Mutations in a minibinder against bacterial holo-[acyl-carrier-protein] synthase

The site on bacterial holo-[acyl-carrier-protein] synthase posed a problem of mixed chemistry. Its β-strands carried branched hydrocarbon side chains beside serines, histidines and glutamates, so a helical binder had to cover nonpolar surface while accommodating groups that interact well with water.

Target sequence: MILGVGIDIIEVARIQASYERFGERFVNRILLPEEIRYCLSHKVPAPFLAARFAAKEAISKAFGTGIGAQLGWQDMEVGRKESGEPFVILHEAGQKLLAARQARAVLVSLSHTQGHAAAVAILEGLS

Starting binder, 88 residues: MEEEEEEEEEEEEKEDLVEDVSLLIGDAMERLKRSGATPEEVLEAALRIYEIAMEKIEESGNLDKVYDEFEEEIDEYTEEFLEERRSR

Predicted complex (target, then binder):
């Protein structure tokens, strides 16, 4: 059962500009340490940063809250399976929100091109 | 200075197209959800539709043309999915 859906598409150039301007302050605001390490391990980090940014926006849309007091940037983490497949780890307020929605999990998929990154999120119900 | 006006118009059109693409993908996801698609099926469909759209946007250079072609491909993909479910 699907309780909610969310999608976000963002220009990689926008994220590149934010990273160039604010550096570590930008990435520390939106990502957790493992996400930062993964994204910055790439020769060109901006597409990977943009994909995580879009993912968190999409997740917040699937919950119907947006990013804010109920669900912050740091309450969501995009992990990677051994296959490289992305998955969602919810922390703190994110865990509480998941339980309040009586949801099993958030499913996510990410993609990027040279110019854009996108993410799709699905709030999966218990049944 | 003359090139500034052209660049501004192109950027505005590109932003509108991306927003329209997001709405089309969202609509397709809702159509699949209402038709009983599983979460994994909706996720797979949305990602594939996105990949097709972004390739066309990056290759085309003509934003209006990309939108019409993309909408048609979304409809075709969605219809093929729905037909497979009816056949089962």
């Amino acid at each position: 059962m699907i309780l909610g859906v969310g999608i976000d598409i963002i220009e990689v150039a926008r994220i590149q500009a934010s990273y160039e301007r604010f550096g570590e302050r930008f990435v520390n605001r939106i990502l957790l340490p493992e996400e930062i390490r993964y994204c910055l391990s790439h020769k060109v980090p901006a597409p990977f940063l943009a994909a995580r940014f879009a993912a968190k926006e999409a997740i917040s849309k699937a919950f119907g809250t947006g990013i804010g007091a109920q669900l912050g940037w740091q309450d969501m983490e995009v992990g990677r399976k051994e296959s490289g497949e992305p998955f969602v780890i919810l922390h703190e307020a994110g865990q509480k929100l998941l339980a309040a929605r009586q949801a099993r999990a958030v499913l996510v998929s990410l993609s990027h091109t040279q110019g854009h990154a996108a993410a799709v999120a699905i709030l999966e119900g218990l049944s | 200075m003359e090139e500034e006006e052209e660049e501004e118009e192109e950027e505005e059109e590109k932003e509108d197209l991306v927003e329209d693409v997001s709405l089309l993908i969202g609509d397709a996801m809702e159509r699949l959800k209402r038709s009983g698609a599983t979460p994994e099926e909706v996720l797979e469909a949305a990602l594939r539709i996105y990949e097709i759209a972004m390739e066309k946007i990056e290759e085309s250079g003509n934003l209006d043309k990309v939108y019409d072609e993309f909408e048609e491909e979304i409809d075709e993909y969605t219809e093929e999915f729905l037909e497979e479910r009816r056949s089962r």

All structures and binding outcomes described here were computational predictions, with none measured experimentally. Each mutant was made from the baseline, the best design up to that point, and its mutations were carried forward only if it ranked better. All mutations were in the binder.

Mutant 1. V42→F and E58→K altered helix 2, where V42 lay against target I2 and I122 and E58 had no regular partner. The mutant ranked worse. It could not be placed on the target with confidence. Phenylalanine may have been too bulky, although its effect was not separated from the charge reversal.

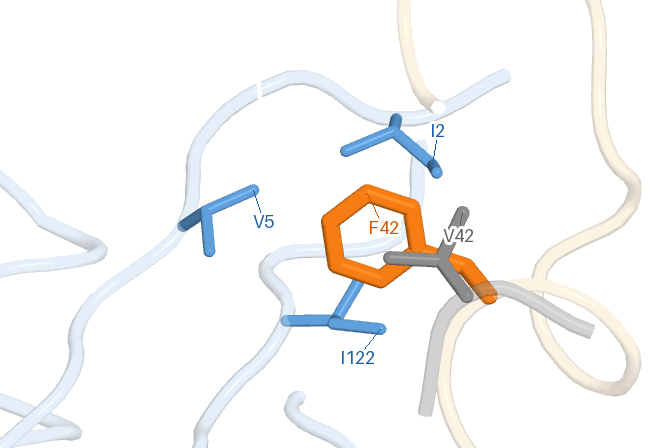
V42→F, with the old side chain in gray, the new one in orange and target I2, V5 and I122 in blue. Dashes in these pictures mark polar contacts in a single prediction; the text goes by what most predictions agree on, which may be fewer bonds.

Mutant 2. V42→L alone replaced the same valine beside target I2 and I122. Predicted affinity fell. No reliable binding arrangement emerged, but because leucine is also hydrophobic, size or shape was the likely difficulty.

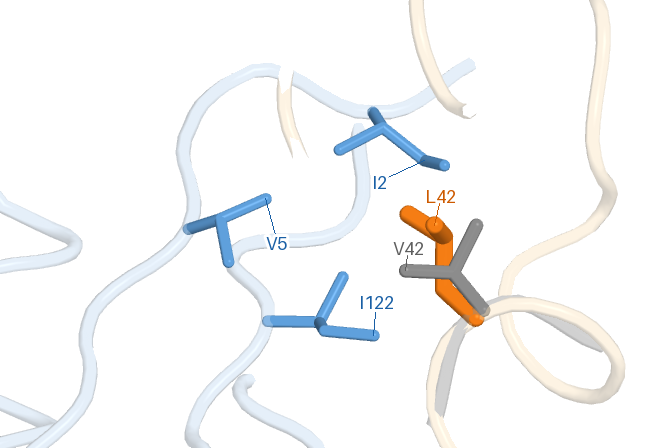
V42→L beside target I2, V5 and I122.

Mutant 3. V18→A shortened a helix 1 residue touching target I9 and H116, and E51→T changed a helix 2 residue without a stable contact. The pair was predicted to be damaging. The complex was left uncertain, though reduced cover over target I9 was a plausible cause.

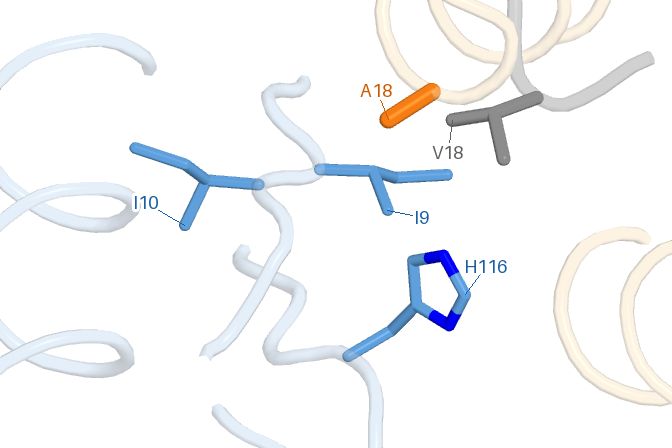
V18→A with target I9, I10 and H116.

Mutant 4. M54→V replaced a helix 2 methionine that only grazed target H116. This mutant was predicted to bind more weakly. Its contacts could not be assigned reliably. Methionine's long, flexible chain perhaps mattered more than its faint initial contact suggested.

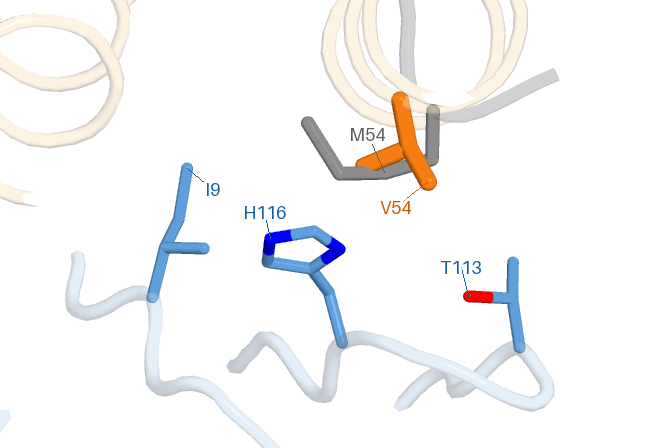
M54→V near target I9, T113 and H116.

Mutant 5. A46→V enlarged a helix 2 residue resting on target V120. The predicted effect was negative. The binder had no dependable placement, possibly because the added methyl groups held the helix away from the strand.

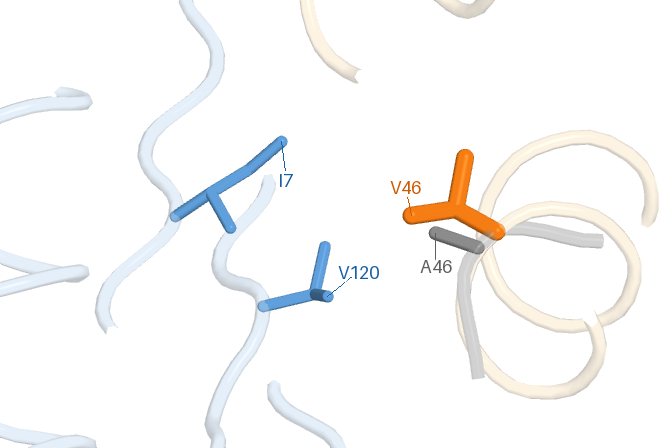
A46→V with target I7 and V120.

Mutant 6. E30→V removed a helix 1 glutamate that lay against target V5. It ranked worse. No trustworthy contacts remained to explain this, although valine's weaker preference for helices may have outweighed any benefit of being nonpolar.

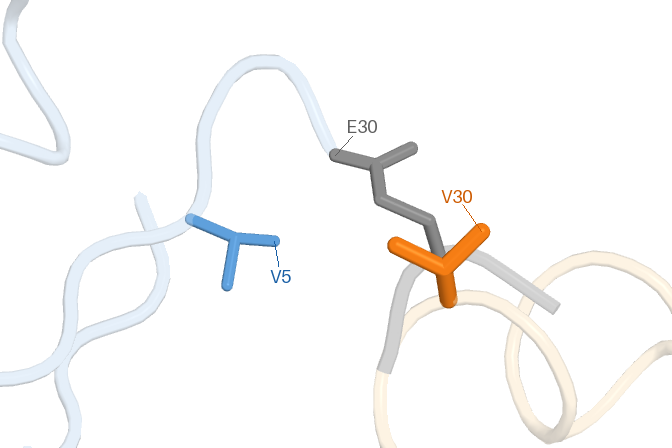
E30→V beside target V5.

Mutant 7. G26→Q added a side chain at a helix 1 position with no persistent target contact. Predicted affinity rose, and the mutant became the baseline. Q26 hydrogen-bonded to the backbone of target V5 and I7 and leaned on I7, while binder L43 left target V108. The glutamine amide, both a donor and an acceptor, probably fastened the helix to the strand's available backbone groups.

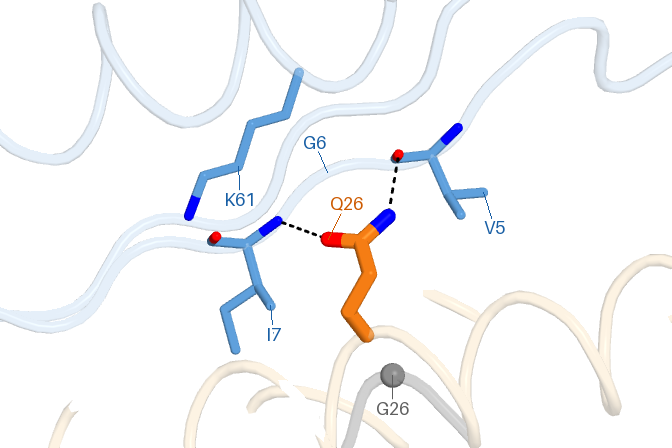
G26→Q with target V5, G6, I7 and K61.

Mutant 8. T38→I changed a loop residue that brushed target I2, and A46→I replaced the alanine over target V120. The mutant ranked far worse. Its placement was unresolved. Crowding at position 46 would agree with mutant 5, but the loop mutation could also have contributed.

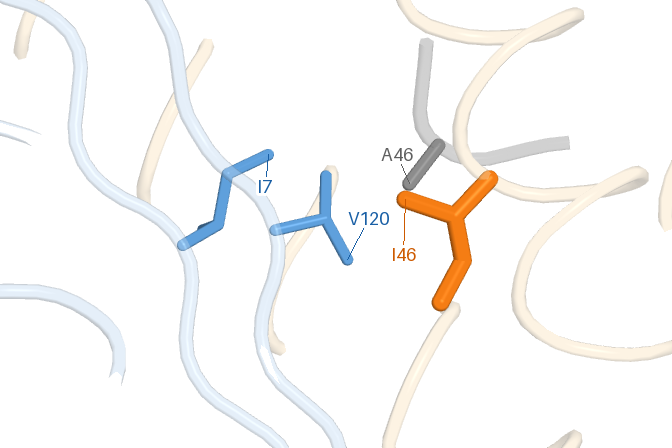
A46→I with target I7 and V120.

Mutant 9. M29→V shortened a helix 1 residue spanning target V5, I7 and V120, while A37→L enlarged a loop residue lightly touching target I2. Predicted affinity fell. V29 reached only target V5, and L37 found no lasting partner. Q26 also lost its backbone hydrogen bonds, and binder E40 approached the like-charged target E124. These changes probably outweighed new packing by binder L43 and Y50.

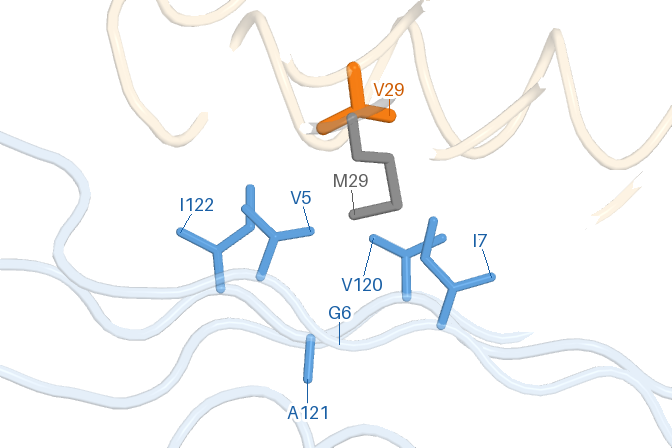
M29→V with target V5, I7, V120 and I122.

Mutant 10. L24→Y altered a helix 1 position without regular target contact, and P39→A replaced a helix 2 proline touching target I2 and I122. The predicted effect was positive, so both were kept. Y24 still lacked a partner and A39 retained only target I122, but binder E15 now touched target E11 and hydrogen-bonded to target H116, while binder L47 reached target S111. The binder may have settled differently, with neither mutation clearly responsible.

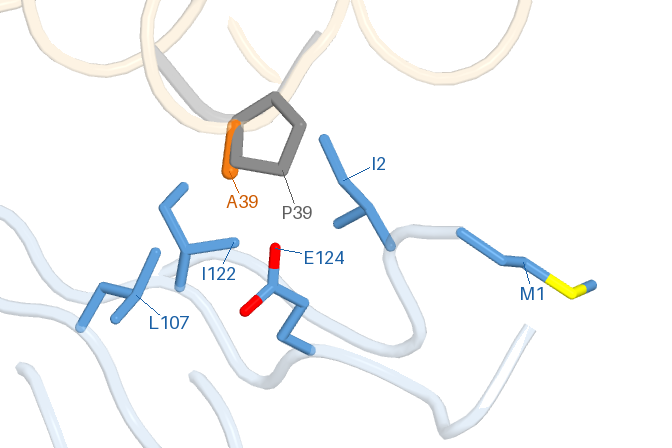
P39→A near target I2, L107, I122 and E124.

Mutant 11. E40→R, A46→G and Y50→I all lay in helix 2. E40 had no stable partner, A46 touched target V120, and Y50 covered target I9, T113 and A118. The combination ranked better and became the baseline. R40 formed a salt bridge with target E85, despite nearby target K81. G46 merely skimmed target V120, I50 sat on target A118 and A119, and binder E15 lost its recent gains. Charge pairing and a closer approach allowed by smaller residues were both plausible explanations.

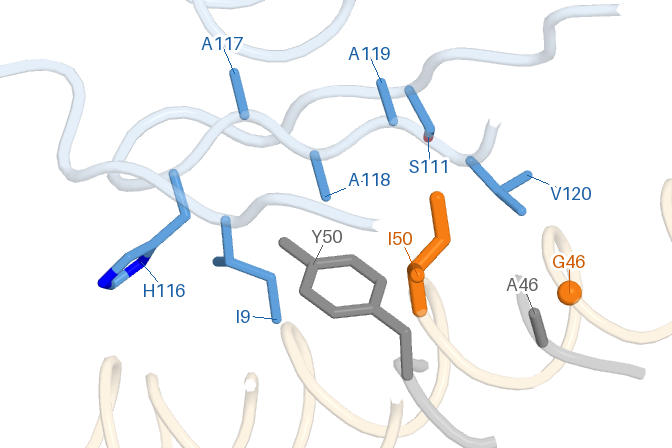
Y50→I and A46→G with target I9, S111, A118, A119 and V120.

Mutant 12. E15→K, V42→I and E58→Y were made together. E15, in helix 1, lay near target E11, V42 touched target I2 and I122, and E58 by now hydrogen-bonded to target T113 and H116. Predicted affinity fell sharply. No credible complex was obtained. Lost carboxylate hydrogen bonds or crowding at position 42 may have overwhelmed any relief of charge repulsion.

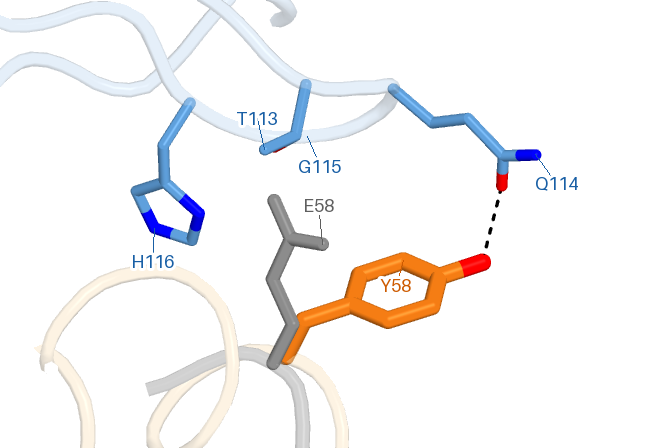
E58→Y beside target T113, Q114, G115 and H116.

Mutant 13. V18→I extended the residue on target I9, and L47→H replaced a helix 2 leucine against target S109. The mutant was predicted to bind more tightly, and both mutations were retained. I18 touched target I9 and E11, while H47 kept the contact with target S109 and added a hydrogen bond. Either wider cover or a polar partner for the hydroxyl could have helped, despite the loss of a contact each by binder L43 and E58.

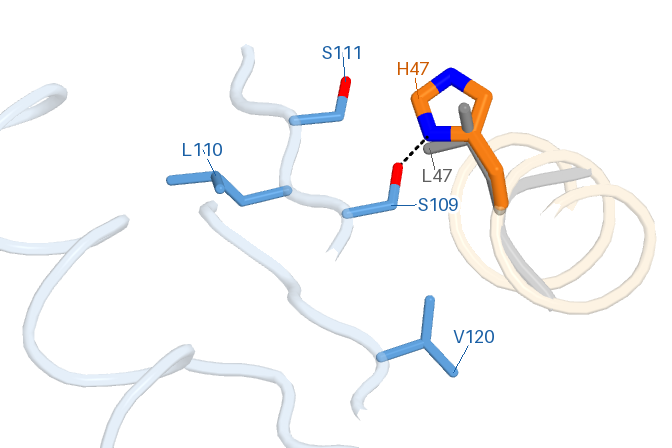
L47→H with target S109, L110, S111 and V120.

Mutant 14. I18→K put a positive charge where isoleucine had met target I9 and E11. The change was predicted to be damaging. K18 left target I9 and scarcely reached target E11, forming no salt bridge, and binder Q26 lost its hydrogen bond to target I7. Nonpolar packing apparently mattered more here than a nearby opposite charge.

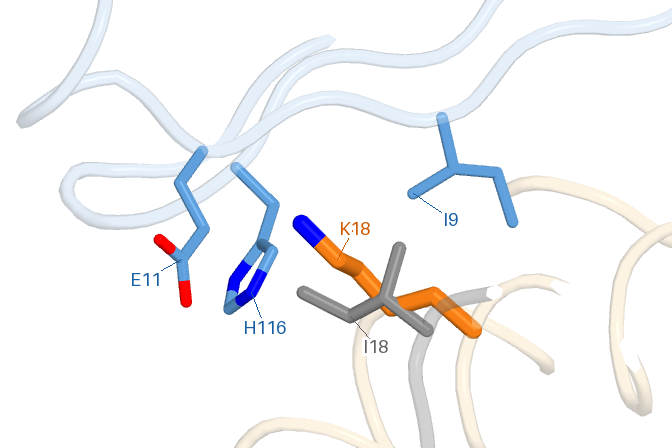
I18→K near target I9, E11 and H116.

Mutant 15. I57→Q and E58→Q altered neighbors in helix 2. I57 had rested on target I9 and H116, and E58 had hydrogen-bonded to target T113 and H116. The pair ranked worse. Q57 gained a hydrogen bond to target H116 but left I9, and Q58 touched target T113 without bonding to it. The new bond probably failed to repay these losses.

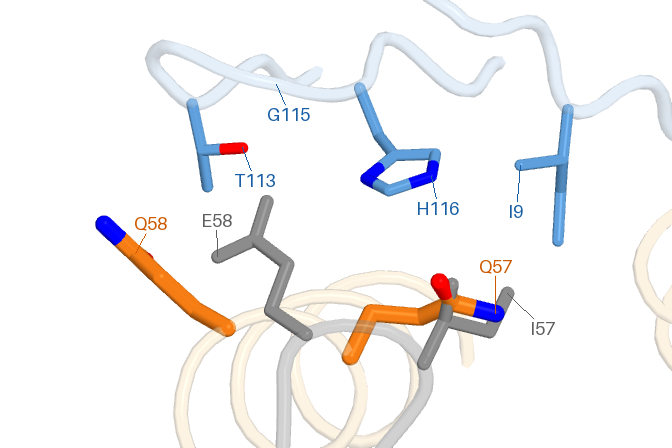
E58→Q and I57→Q with target I9, T113, G115 and H116.

Mutant 16. M29→A and K33→Q shortened helix 1 residues that both touched target V5, with K33 also reaching target I2. Weaker binding was predicted. Q33 hydrogen-bonded to the backbone of target I2, but A29 hardly met target V5, and binder Q26 lost its bond to that valine. Uncovering target V5 was a likely cost.

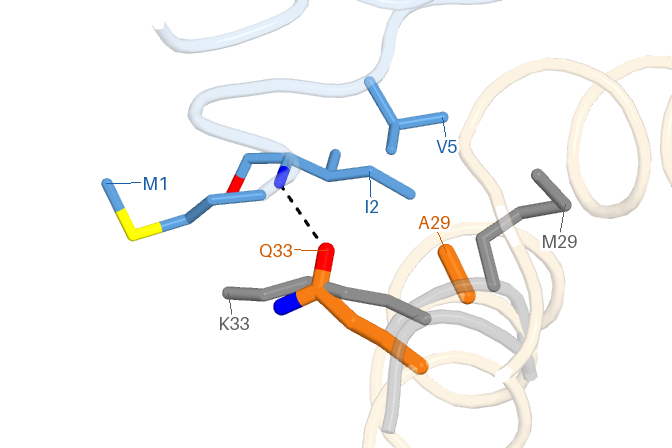
K33→Q and M29→A near target M1, I2 and V5, with the old binder superimposed on the new pose.

Mutant 17. A39→G trimmed the residue against target E124, and I50→P replaced the one over target A118 and A119. The predicted effect was strongly negative. G39 made only glancing contacts, P50 met target I7, and binder H47 no longer rested on target S109. Proline lacks a backbone NH and glycine adds flexibility, so helix 2 may have been destabilized beyond what a new salt bridge from binder K14 to target E11 could offset.

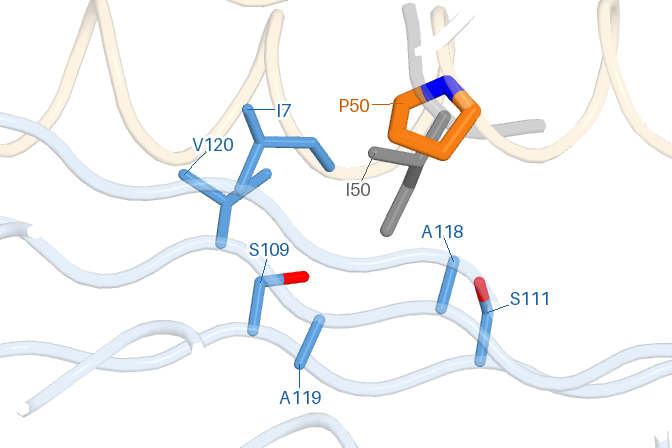
I50→P with target I7, S109, S111, A118, A119 and V120.

Mutant 18. I57→L moved the branch point of the side chain touching target I9 and H116. It was predicted to be advantageous and entered the baseline. L57 kept both partners, while neighboring E58 gained hydrogen bonds to the backbone of target G115 and H116. Leucine's shape probably seated the helix better against this loop.

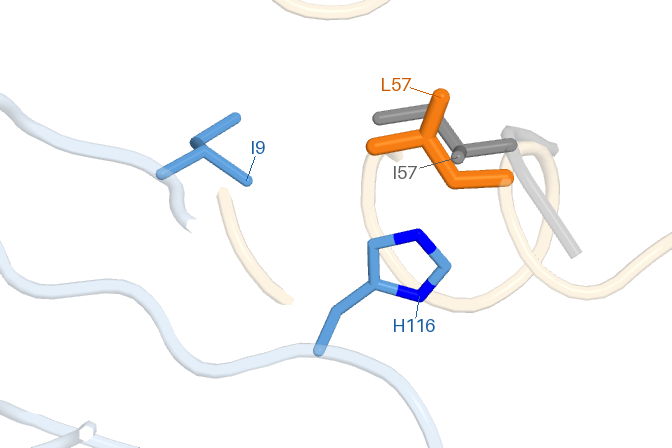
I57→L beside target I9 and H116.

Mutant 19. E15→K reversed the charge near target E11, and M54→L replaced a methionine that now stretched across target S111 to T113 and H116 to A118. Predicted affinity fell. K15 found no consistent partner, L54 missed target T113, and binder E58 lost its bond to the backbone of target H116, although helix 1 gained packing. As in mutant 4, a branched residue may have lacked methionine's reach, but K15 could have shared responsibility.

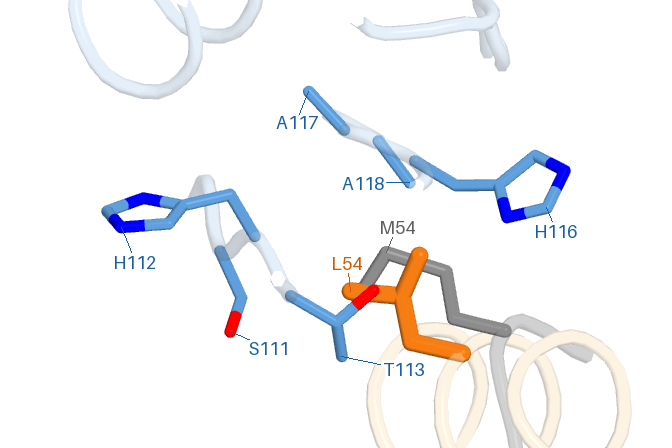
M54→L with target S111, H112, T113, H116, A117 and A118.

The best design was mutant 18, which ranked far better than the start and had a confidently predicted interface. It carried V18→I, L24→Y, G26→Q, P39→A, E40→R, A46→G, L47→H, Y50→I and I57→L.

Final sequence: MEEEEEEEEEEEEKEDLIEDVSLYIQDAMERLKRSGATAREVLEAGHRIIEIAMEKLEESGNLDKVYDEFEEEIDEYTEEFLEERRSR

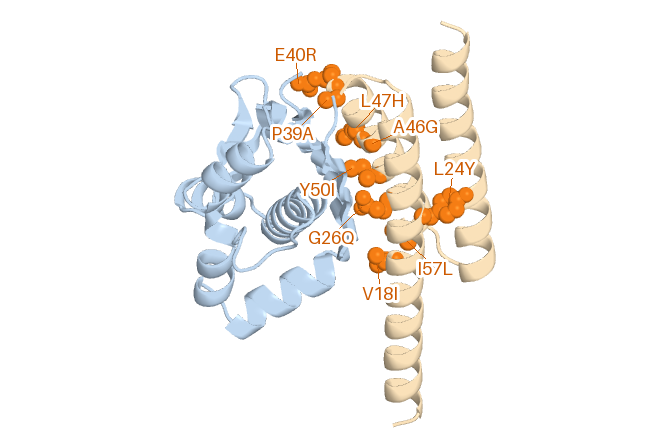
The final complex, with the target in pale blue, the binder in pale orange and side chains differing from the start as orange spheres.

Overall, the predictions favored closely fitted nonpolar side chains over the target's strands: binder I18 and L57 on target I9, I25 on target I7, M29 on target V5, V42 and L43 on target I122, I50 on target A118, and a flexible M54 beside target T113. They favored polar residues that had specific partners, most clearly Q26 against the backbone of target V5 and I7. Support for E58 at target T113 to H116, H47 at target S109 and R40 at target E85 came only from combined mutations.

The predictions disfavored enlarging binder position 42 or 46, shortening M54, and placing lysine at 18 or valine at 30. Combined mutants also argued against shortening M29, removing the E58 carboxylate and putting proline within helix 2.